The target was L-ribulose-5-phosphate 4-epimerase from Actinomycetes: MYREMPEVGGVVHTHSTYAVAWASRGEPIPCVITGMADEFGGEIPIGPFAVIGDDTIGRGIVETLRGHRSRAVLMQNHGPFTIGKDAKDAVKAAVMVEDVARSIHIARQLGDPLPIPQEKIDSLFDRYQNVYGQATDARR

The starting design was a 68-residue minibinder: QLPFYMVGIIFLPGGYEAEVDIVLDYFGDYDVYVEKEYEDDYITVTVYVYDAYGNVVKVVTVRVRRRR

Predicted complex (target, then binder):
């Protein structure tokens, strides 16, 4: 329901190549890049299947991600879904999902990515949310 | 590289939704700008898609019928 989710103004689903590859594997994208910690606060999870039974991509995904720390989810055999305060914000998240999906795929071809300690991930996310919570559109 | 497909839902005041389908030639660092025009019977939503160089590469317009 639209009025039930006032903080969400847009939902995006893409068929971006790398993110779809991860979704097809049923494997969450691990948080091993600091920009990913900033944006998503952790791994991009494999989403709960029952919520996607809705005949639209909007309400089911928004309900799944409501209050969720990650603004992105991979739906097995479908691909990435992102939410944002508006369409611009949701698209930016969708671009970031594909960027990190590609980078981490490449890193794994070279070897095991080095983990980021969880407390560092939490710190980066909290800092990003304080700056982002000022309703600024600052992007790197 | 494969075509890049986006499906977006834009939530509008009054409980309306605009579903926008966008197909691009390739994935990139895209940005969007959304224009809304409120009329008596319709809400017209126009999505401008920009590439990383600031060029408009797609314009998609949808109309959502208003109900009381």
């Amino acid at each position: 329901m639209y009025r039930e989710m006032p903080e969400v103004g847009g939902v995006v689903h893409t068929h971006s190549t790398y993110a779809v590859a991860w979704a097809s594997r049923g494997e969450p994208i691990p948080c091993v890049i600091t920009g990913m910690a900033d944006e998503f606060g952790g791994e991009i999870p494999i989403g709960p299947f029952a919520v996607i039974g809705d005949d639209t991509i909007g309400r089911g995904i928004v309900e799944t991600l409501r209050g969720h720390r990650s603004r992105a989810v991979l739906m097995q055999n479908h691909g990435p879904f992102t939410i944002g305060k508006d369409a611009k914000d949701a698209v930016k998240a969708a671009v970031m999902v594909e960027d990190v999906a590609r980078s981490i795929h490449i890193a794994r071809q070279l070897g095991d990515p080095l983990p980021i300690p969880q407390e560092k991930i939490d710190s980066l996310f909290d800092r990003y949310q304080n700056v982002y919570g000022q309703a600024t559109d600052a992007r790197r | 590289q494969l075509p890049f497909y986006m499906v977006g839902i834009i939530f509008l005041p009054g409980g309306y939704e605009a579903e926008v389908d966008i197909v691009l030639d390739y994935f990139g660092d895209y940005d969007v700008y959304v224009e809304k025009e409120y009329e008596d019977d319709y809400i017209t939503v126009t999505v401008y898609v920009y590439d990383a160089y600031g060029n408009v590469v797609k314009v998609v317009t949808v109309r959502v019928r208003r109900r009381r």

The site comprised a target strand, Gly9 to Thr14, its flanking loops, and a helical surface bearing Ala87, Lys88, Val91, Val95 and Glu98. The binder's first strand paired with the target through backbone hydrogen bonds from Tyr5, Val7, Ile9 and Phe11. Its loop residue Phe27 and third-strand residues Asp31 and Val32 met the helical surface.

All structures and binding effects described here were computed, not measured. Each mutant was made from the best design so far, the incumbent, and residues belong to the binder unless assigned to the target.

Benchmarked against the starting design, the Phe4→Gly, Ile9→Phe mutant ranked far lower for predicted binding. Phe4 had rested on target Thr14 and Ser16, while the Ile9 backbone had bonded to target Val11. The mutant could not be placed reliably. Glycine may have loosened the strand, or the new ring may have crowded the pairing.

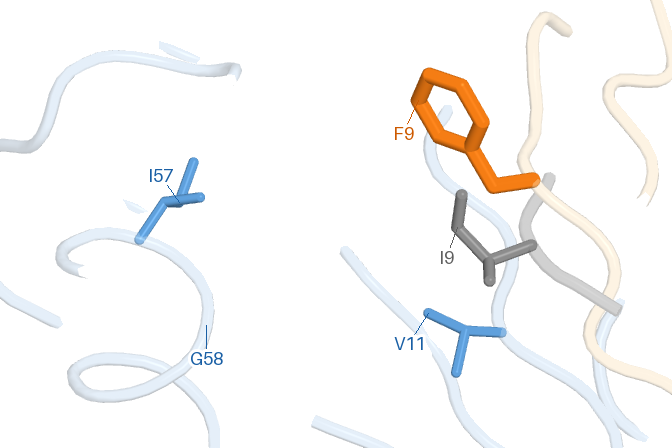
Ile9→Phe is shown near target Val11, Ile57 and Gly58, with the old side chain gray, the new one orange and target residues blue. Only one of the repeated predictions is pictured each time, with dashes for its possible hydrogen bonds; the description keeps to bonds found in a majority of the models.

When Asp31→Thr and Tyr33→Asp were applied to the third strand, binding was predicted to strengthen. Thr31 gave up the salt bridge to target Lys88, but Asp33 took it over from a position that had made no steady contact. The lysine's positive charge was perhaps better met from there. This mutant became the incumbent.

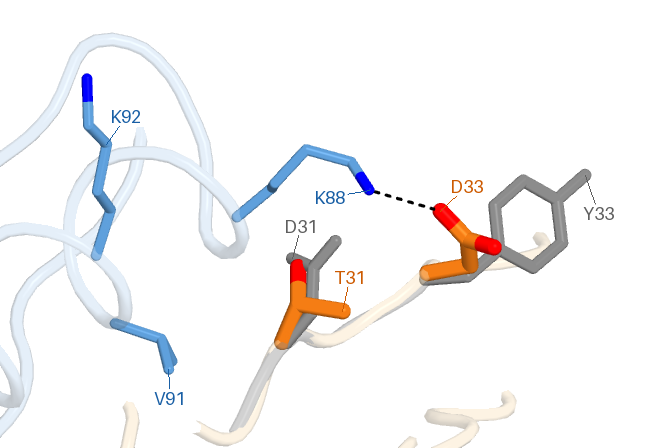
Asp31→Thr and Tyr33→Asp are shown with target Lys88, Val91 and Lys92.

For Phe27→Thr with Val32→Gln, the computed verdict was a large loss. Phe27 had covered target Val95 and Glu98, and Val32 had nestled against target Ala87, Lys88 and Val91. No dependable complex emerged, plausibly because polar side chains suited this largely nonpolar patch poorly.

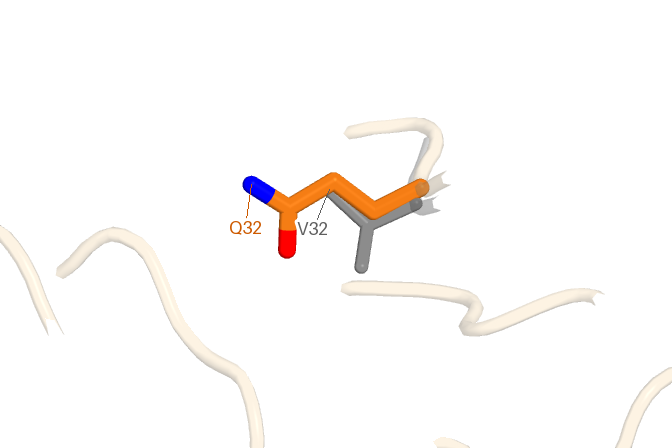
Val32→Gln is shown with the old binder laid onto the new pose and no target residue within drawing range.

For the Met6→Thr, Phe11→Asn mutant, the predicted strength of binding shrank sharply. Met6 had only grazed target His13 and Thr14, whereas Phe11 had lain against target Tyr2, Val8, Gly9 and Val11. Losing that ring was a likely cost, although the new placement was too uncertain to show it.

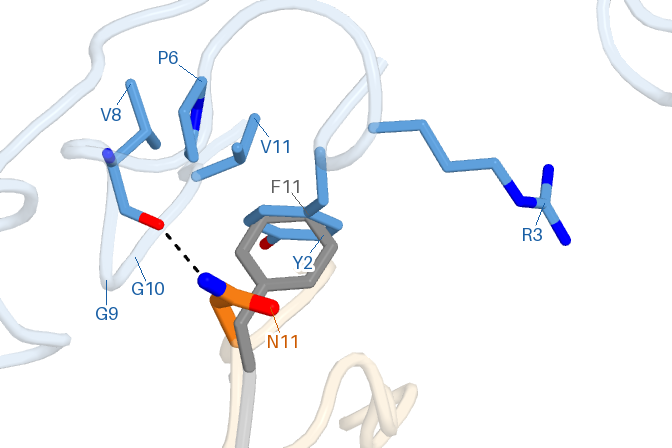
Phe11→Asn is shown with target residues including Tyr2, Val8, Gly9 and Val11.

Introducing Tyr5→Phe and Phe27→Tyr gave much looser modelled binding. One swap removed a hydroxyl from the ring on target His15, and the other added one to the ring on target Val95 and Glu98. Without a trustworthy structure, the contacts could not explain so large an effect.

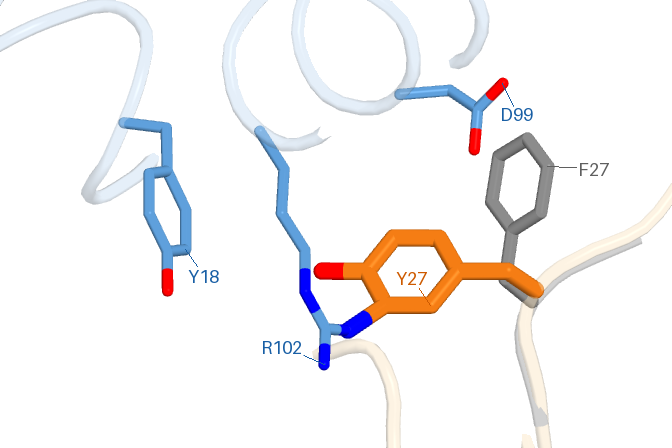
Phe27→Tyr is shown near target Tyr18, Asp99 and Arg102, with the old binder superimposed on the new pose.

After Phe11→Ile and Val32→Glu, the binder showed a large loss in predicted affinity. Its position became uncertain. Isoleucine may have covered less of the surface around target Val8 and Val11, while glutamate brought a charge to where valine had met target Ala87 and Val91.

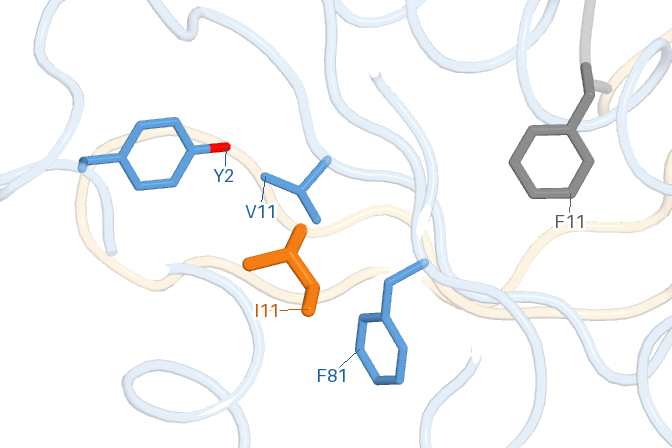
Phe11→Ile is shown near target Tyr2, Val11 and Phe81, with the old binder superimposed.

Against the incumbent, the Val7→Phe, Gly28→Val mutant ranked far lower for computed binding. The Val7 backbone had bonded to target His13, and Gly28 had brushed target Val95. No credible arrangement replaced these contacts. The ring may have obstructed strand pairing, or the loop may have needed glycine's flexibility.

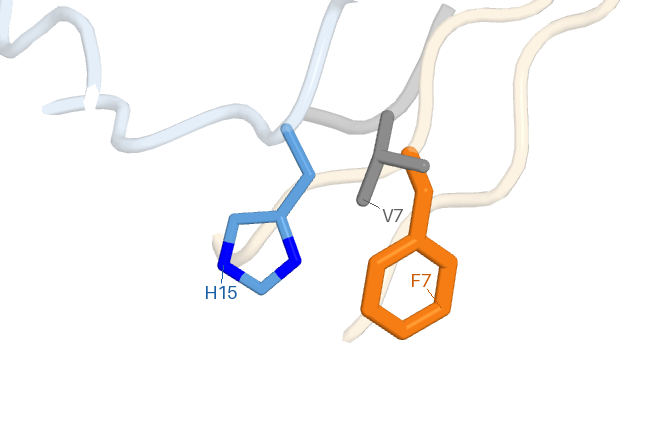
Val7→Phe is shown near target His15, with the old binder superimposed.

With Tyr5→Ser and Val32→Tyr applied, binding was expected to weaken greatly. Serine removed the ring that had leaned on target His15, and tyrosine added bulk where valine had fitted against the helical surface. Either could have accounted for the lack of a well-defined complex.

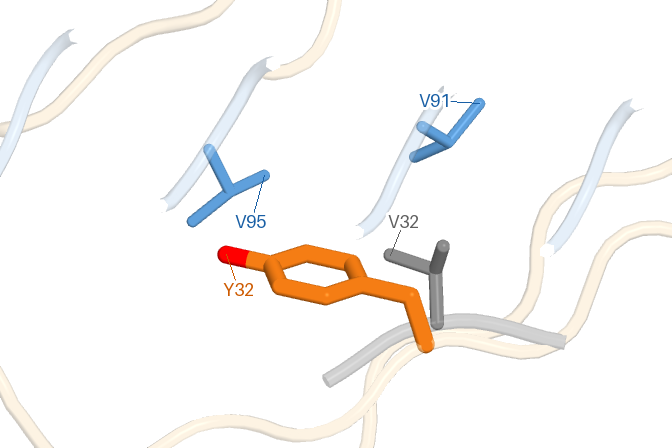
Val32→Tyr is shown near target Val91 and Val95, with the old binder superimposed.

Phe11→Val and Asp33→Leu were assessed together, and the predicted verdict was a heavy loss. Valine offered less surface to target Val8 and Val11, and leucine could not keep the salt bridge to target Lys88. Both explanations remained inferences, since the bound geometry was unresolved.

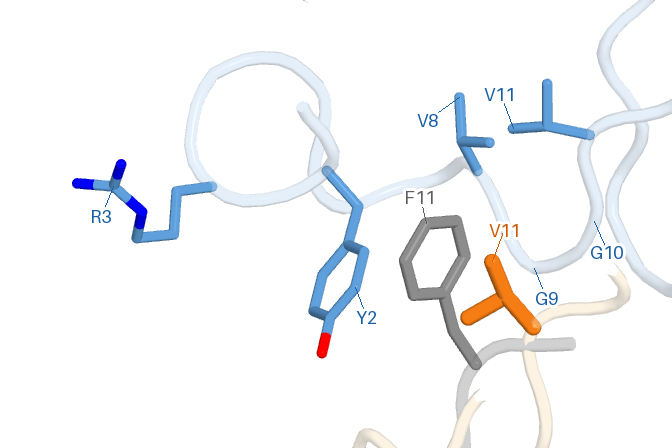
Phe11→Val is shown with target Tyr2, Arg3 and Val8 through Val11.

For the Val7→Tyr, Tyr30→Met mutant, computed binding strength fell steeply. Loop residue Tyr30 had only skimmed target Val91 and Val95, whereas Val7 had paired with target His13. No reliable placement was found. As with phenylalanine, a ring at position 7 was suspect, though neither was tested alone.

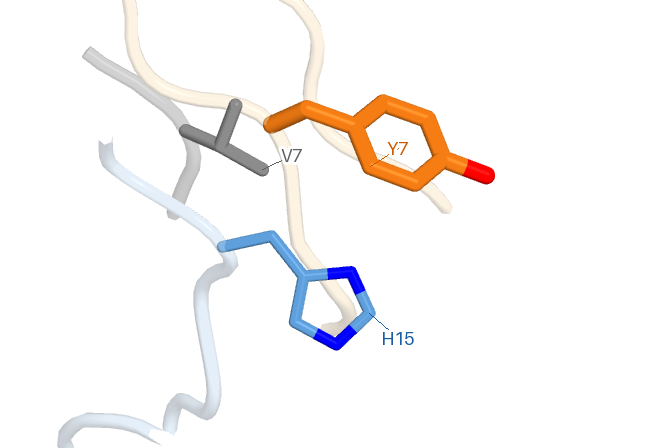
Val7→Tyr is shown near target His15, with the old binder superimposed.

Introducing Met6→Leu and Val32→Gly led to far looser predicted binding. Met6 had touched the target strand only lightly, so the likelier cause was removal of the side chain that had met target Ala87, Lys88 and Val91. The modelled complex was too doubtful to confirm this.

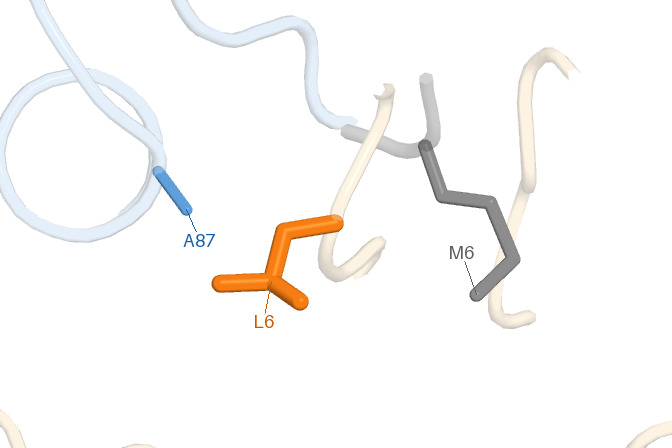
Met6→Leu is shown near target Ala87, with the old binder superimposed.

After Tyr5→Phe and Asp33→Leu, expected affinity dropped far below the incumbent's. The ring beside target His15 lost its hydroxyl, target Lys88 lost its charged partner, and the binder had no convincing position. Each swap had appeared in an earlier losing pair, so their effects could not be separated.

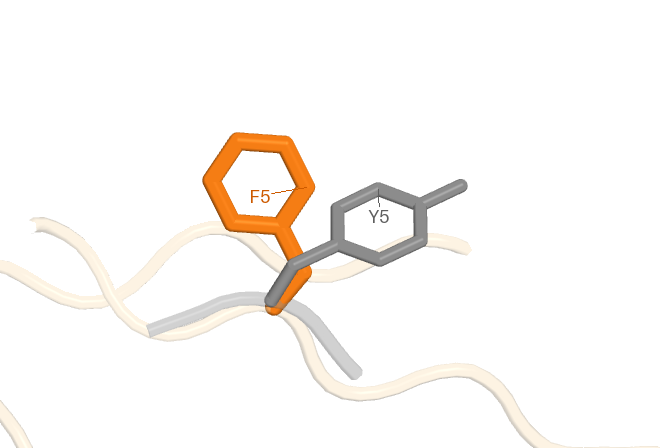
Tyr5→Phe is shown with the old binder superimposed and no target residue within drawing range.

Benchmarked against the incumbent, the Gly8→Ile, Phe27→Tyr mutant ranked higher for predicted binding. Gly8 had scarcely reached the target, but Ile8 pressed against target Val12 and Val91, apparently filling a hydrophobic gap between strand and helix. Tyr27 kept the ring's contacts with target Val95 and Glu98 and added a hydrogen bond to that valine's backbone. Met6 also gained contact with target Val12.

Both swaps were carried forward in the new incumbent. Tyrosine was evidently acceptable at position 27 here, which cast suspicion on its earlier partner, Tyr5→Phe, although Ile8 might instead have offset a cost.

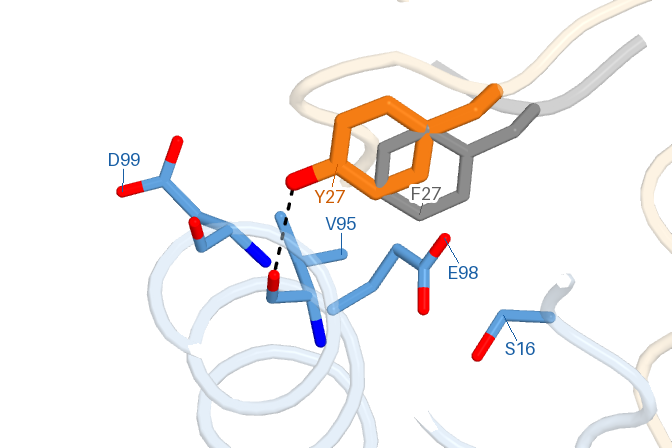
Phe27→Tyr is shown with target Ser16, Val95, Glu98 and Asp99.

When Phe4→Gln and Phe11→Ser were applied, binding was predicted to weaken. Gln4 left target Thr14 and only brushed target Ser16. Ser11 kept the backbone bond to target Gly9 but lost target Val8 and Val11. The binder shifted, parting Met6 from target Val91 and moving Tyr27 from target Val95 to target Ser16, which suggested that one or both rings had anchored the strand.

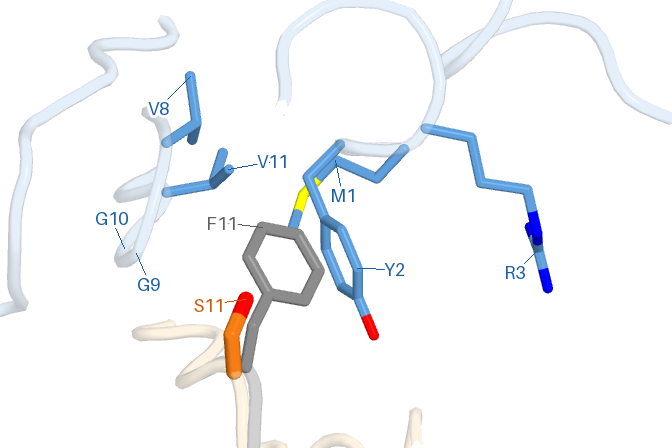
Phe11→Ser is shown with target residues including Tyr2, Val8, Gly9 and Val11.

For Ile10→Phe with Asp29→Glu, the computed verdict was a large loss. Phe10 still met target Ala87, and Phe11 gained target Gly10. In the loop, Glu29 settled onto target Val95 while Tyr27 ceased to pack there. These modest changes did not explain the size of the drop.

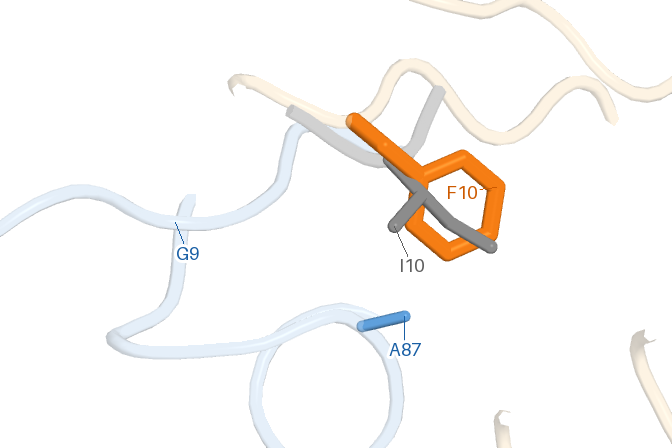
Ile10→Phe is shown with target Gly9 and Ala87.

For the Ile8→Leu, Asp29→Leu mutant, predicted binding persisted at about the same strength. Leu8 reached target Val12 and Val91 as isoleucine had, suggesting that either aliphatic shape could serve. Position 29 remained at the fringe of target Val95, and the Val32 backbone gained a hydrogen bond to target Lys88. The incumbent was retained.

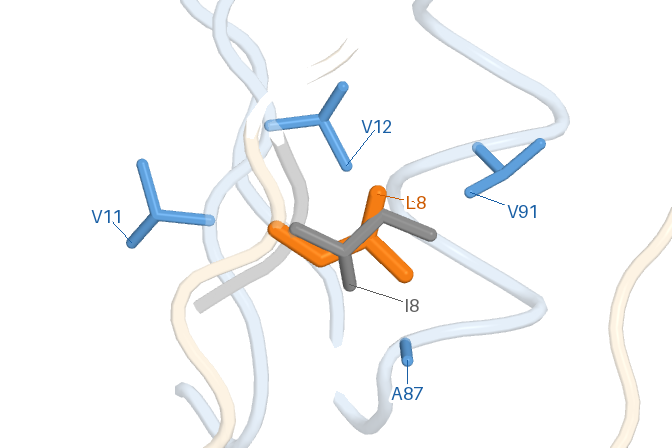
Ile8→Leu is shown with target Val11, Val12, Ala87 and Val91.

Introducing Ile9→Leu and Tyr27→Arg gave much looser computed binding. Leu9 preserved the backbone bond to target Val11. Arg27, however, exchanged the contacts with target Val95 and Glu98 for a hydrogen bond to target Thr17, and Asp29 came to lie against that valine. Losing the ring's nonpolar cover was a plausible cause.

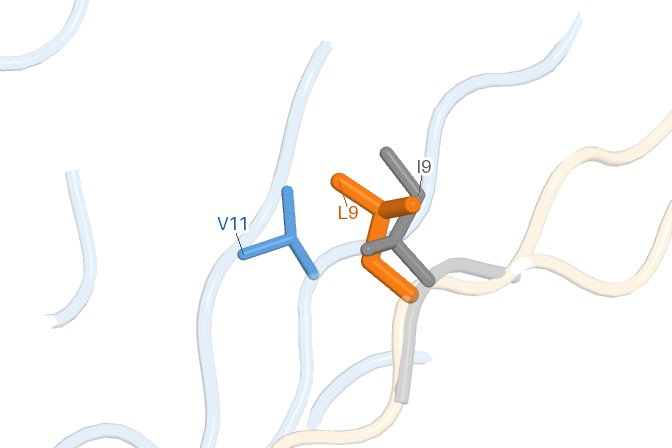
Ile9→Leu is shown with target Val11.

After Tyr27→Trp and Val32→Arg, the binder showed a steep loss in predicted affinity. Both positions had fitted against the helical surface, and the mutant could not be located with confidence. Tryptophan lacked the hydrogen-bonding hydroxyl, while arginine put a long, positive side chain where target Lys88 might repel it.

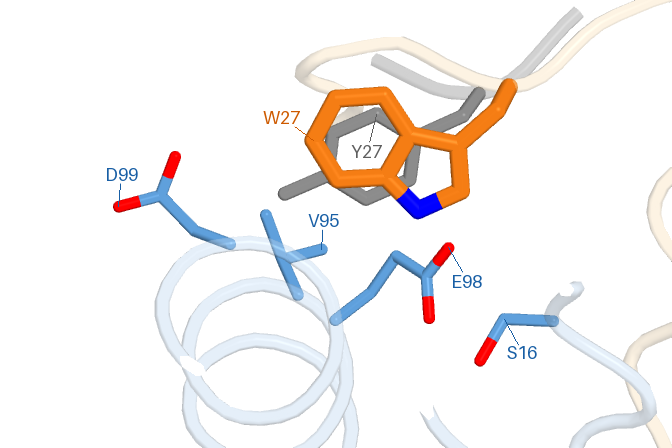
Tyr27→Trp is shown with target Ser16, Val95, Glu98 and Asp99.

Against the incumbent, the Tyr27→Leu, Tyr30→Trp mutant ranked about equally for predicted binding. Leu27 lost the hydrogen bond but still covered target Val95 and Glu98, and Trp30 lay more fully on that valine than tyrosine had. Leu2 gained target Thr17 and Phe4 gained target Val95, while Met6 lost target Thr14. The added packing may have balanced the losses, and neither swap was kept.

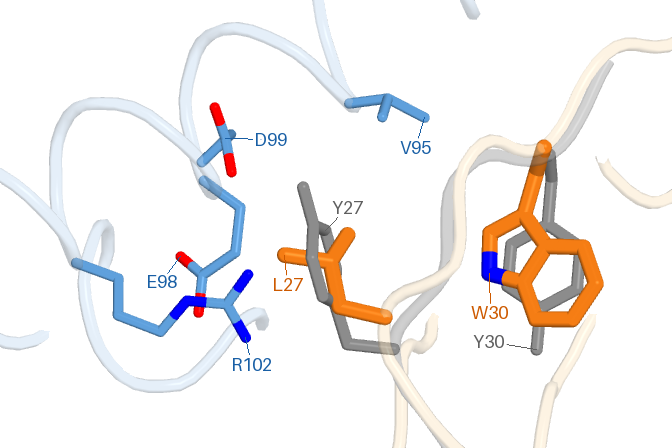
Tyr27→Leu and Tyr30→Trp are shown with target Val95, Glu98, Asp99 and Arg102.

The best design overall therefore carried Gly8→Ile, Phe27→Tyr, Asp31→Thr and Tyr33→Asp. It ranked far above the start for predicted binding and had a confidently modelled interface. Its sequence was: QLPFYMVIIIFLPGGYEAEVDIVLDYYGDYTVDVEKEYEDDYITVTVYVYDAYGNVVKVVTVRVRRRR

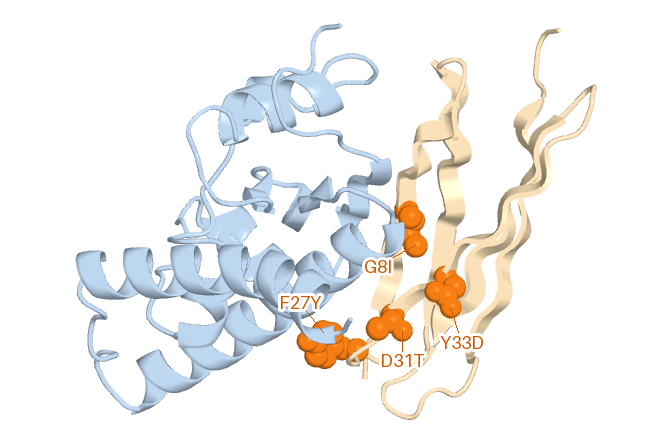
The whole final complex is shown with the target pale blue, the binder pale orange and side chains that differ from the start as orange spheres.

Because the swaps came in pairs, preferences at single positions remained inferences. The predictions favored a strand whose backbone at positions 5, 7, 9 and 11 paired with target His15, His13, Val11 and Gly9. That strand carried aromatic Phe4, Tyr5 and Phe11 near its ends, nonpolar Met6 and Ile10 between them, and isoleucine or leucine at position 8 to reach target Val12 and Val91. Against the helical surface, they favored tyrosine at 27 (or leucine alongside Trp30), a compact valine at 32, and aspartate at 33 to meet target Lys88.

They disfavored mutants that removed the rings at 4 or 11, replaced Tyr5, put aromatic bulk at 7, 9 or 10, placed threonine or arginine at 27, or gave up the charge at 33. Every mutant that replaced Val32, whether with glycine or with a polar, charged or aromatic side chain, was predicted to bind far more weakly.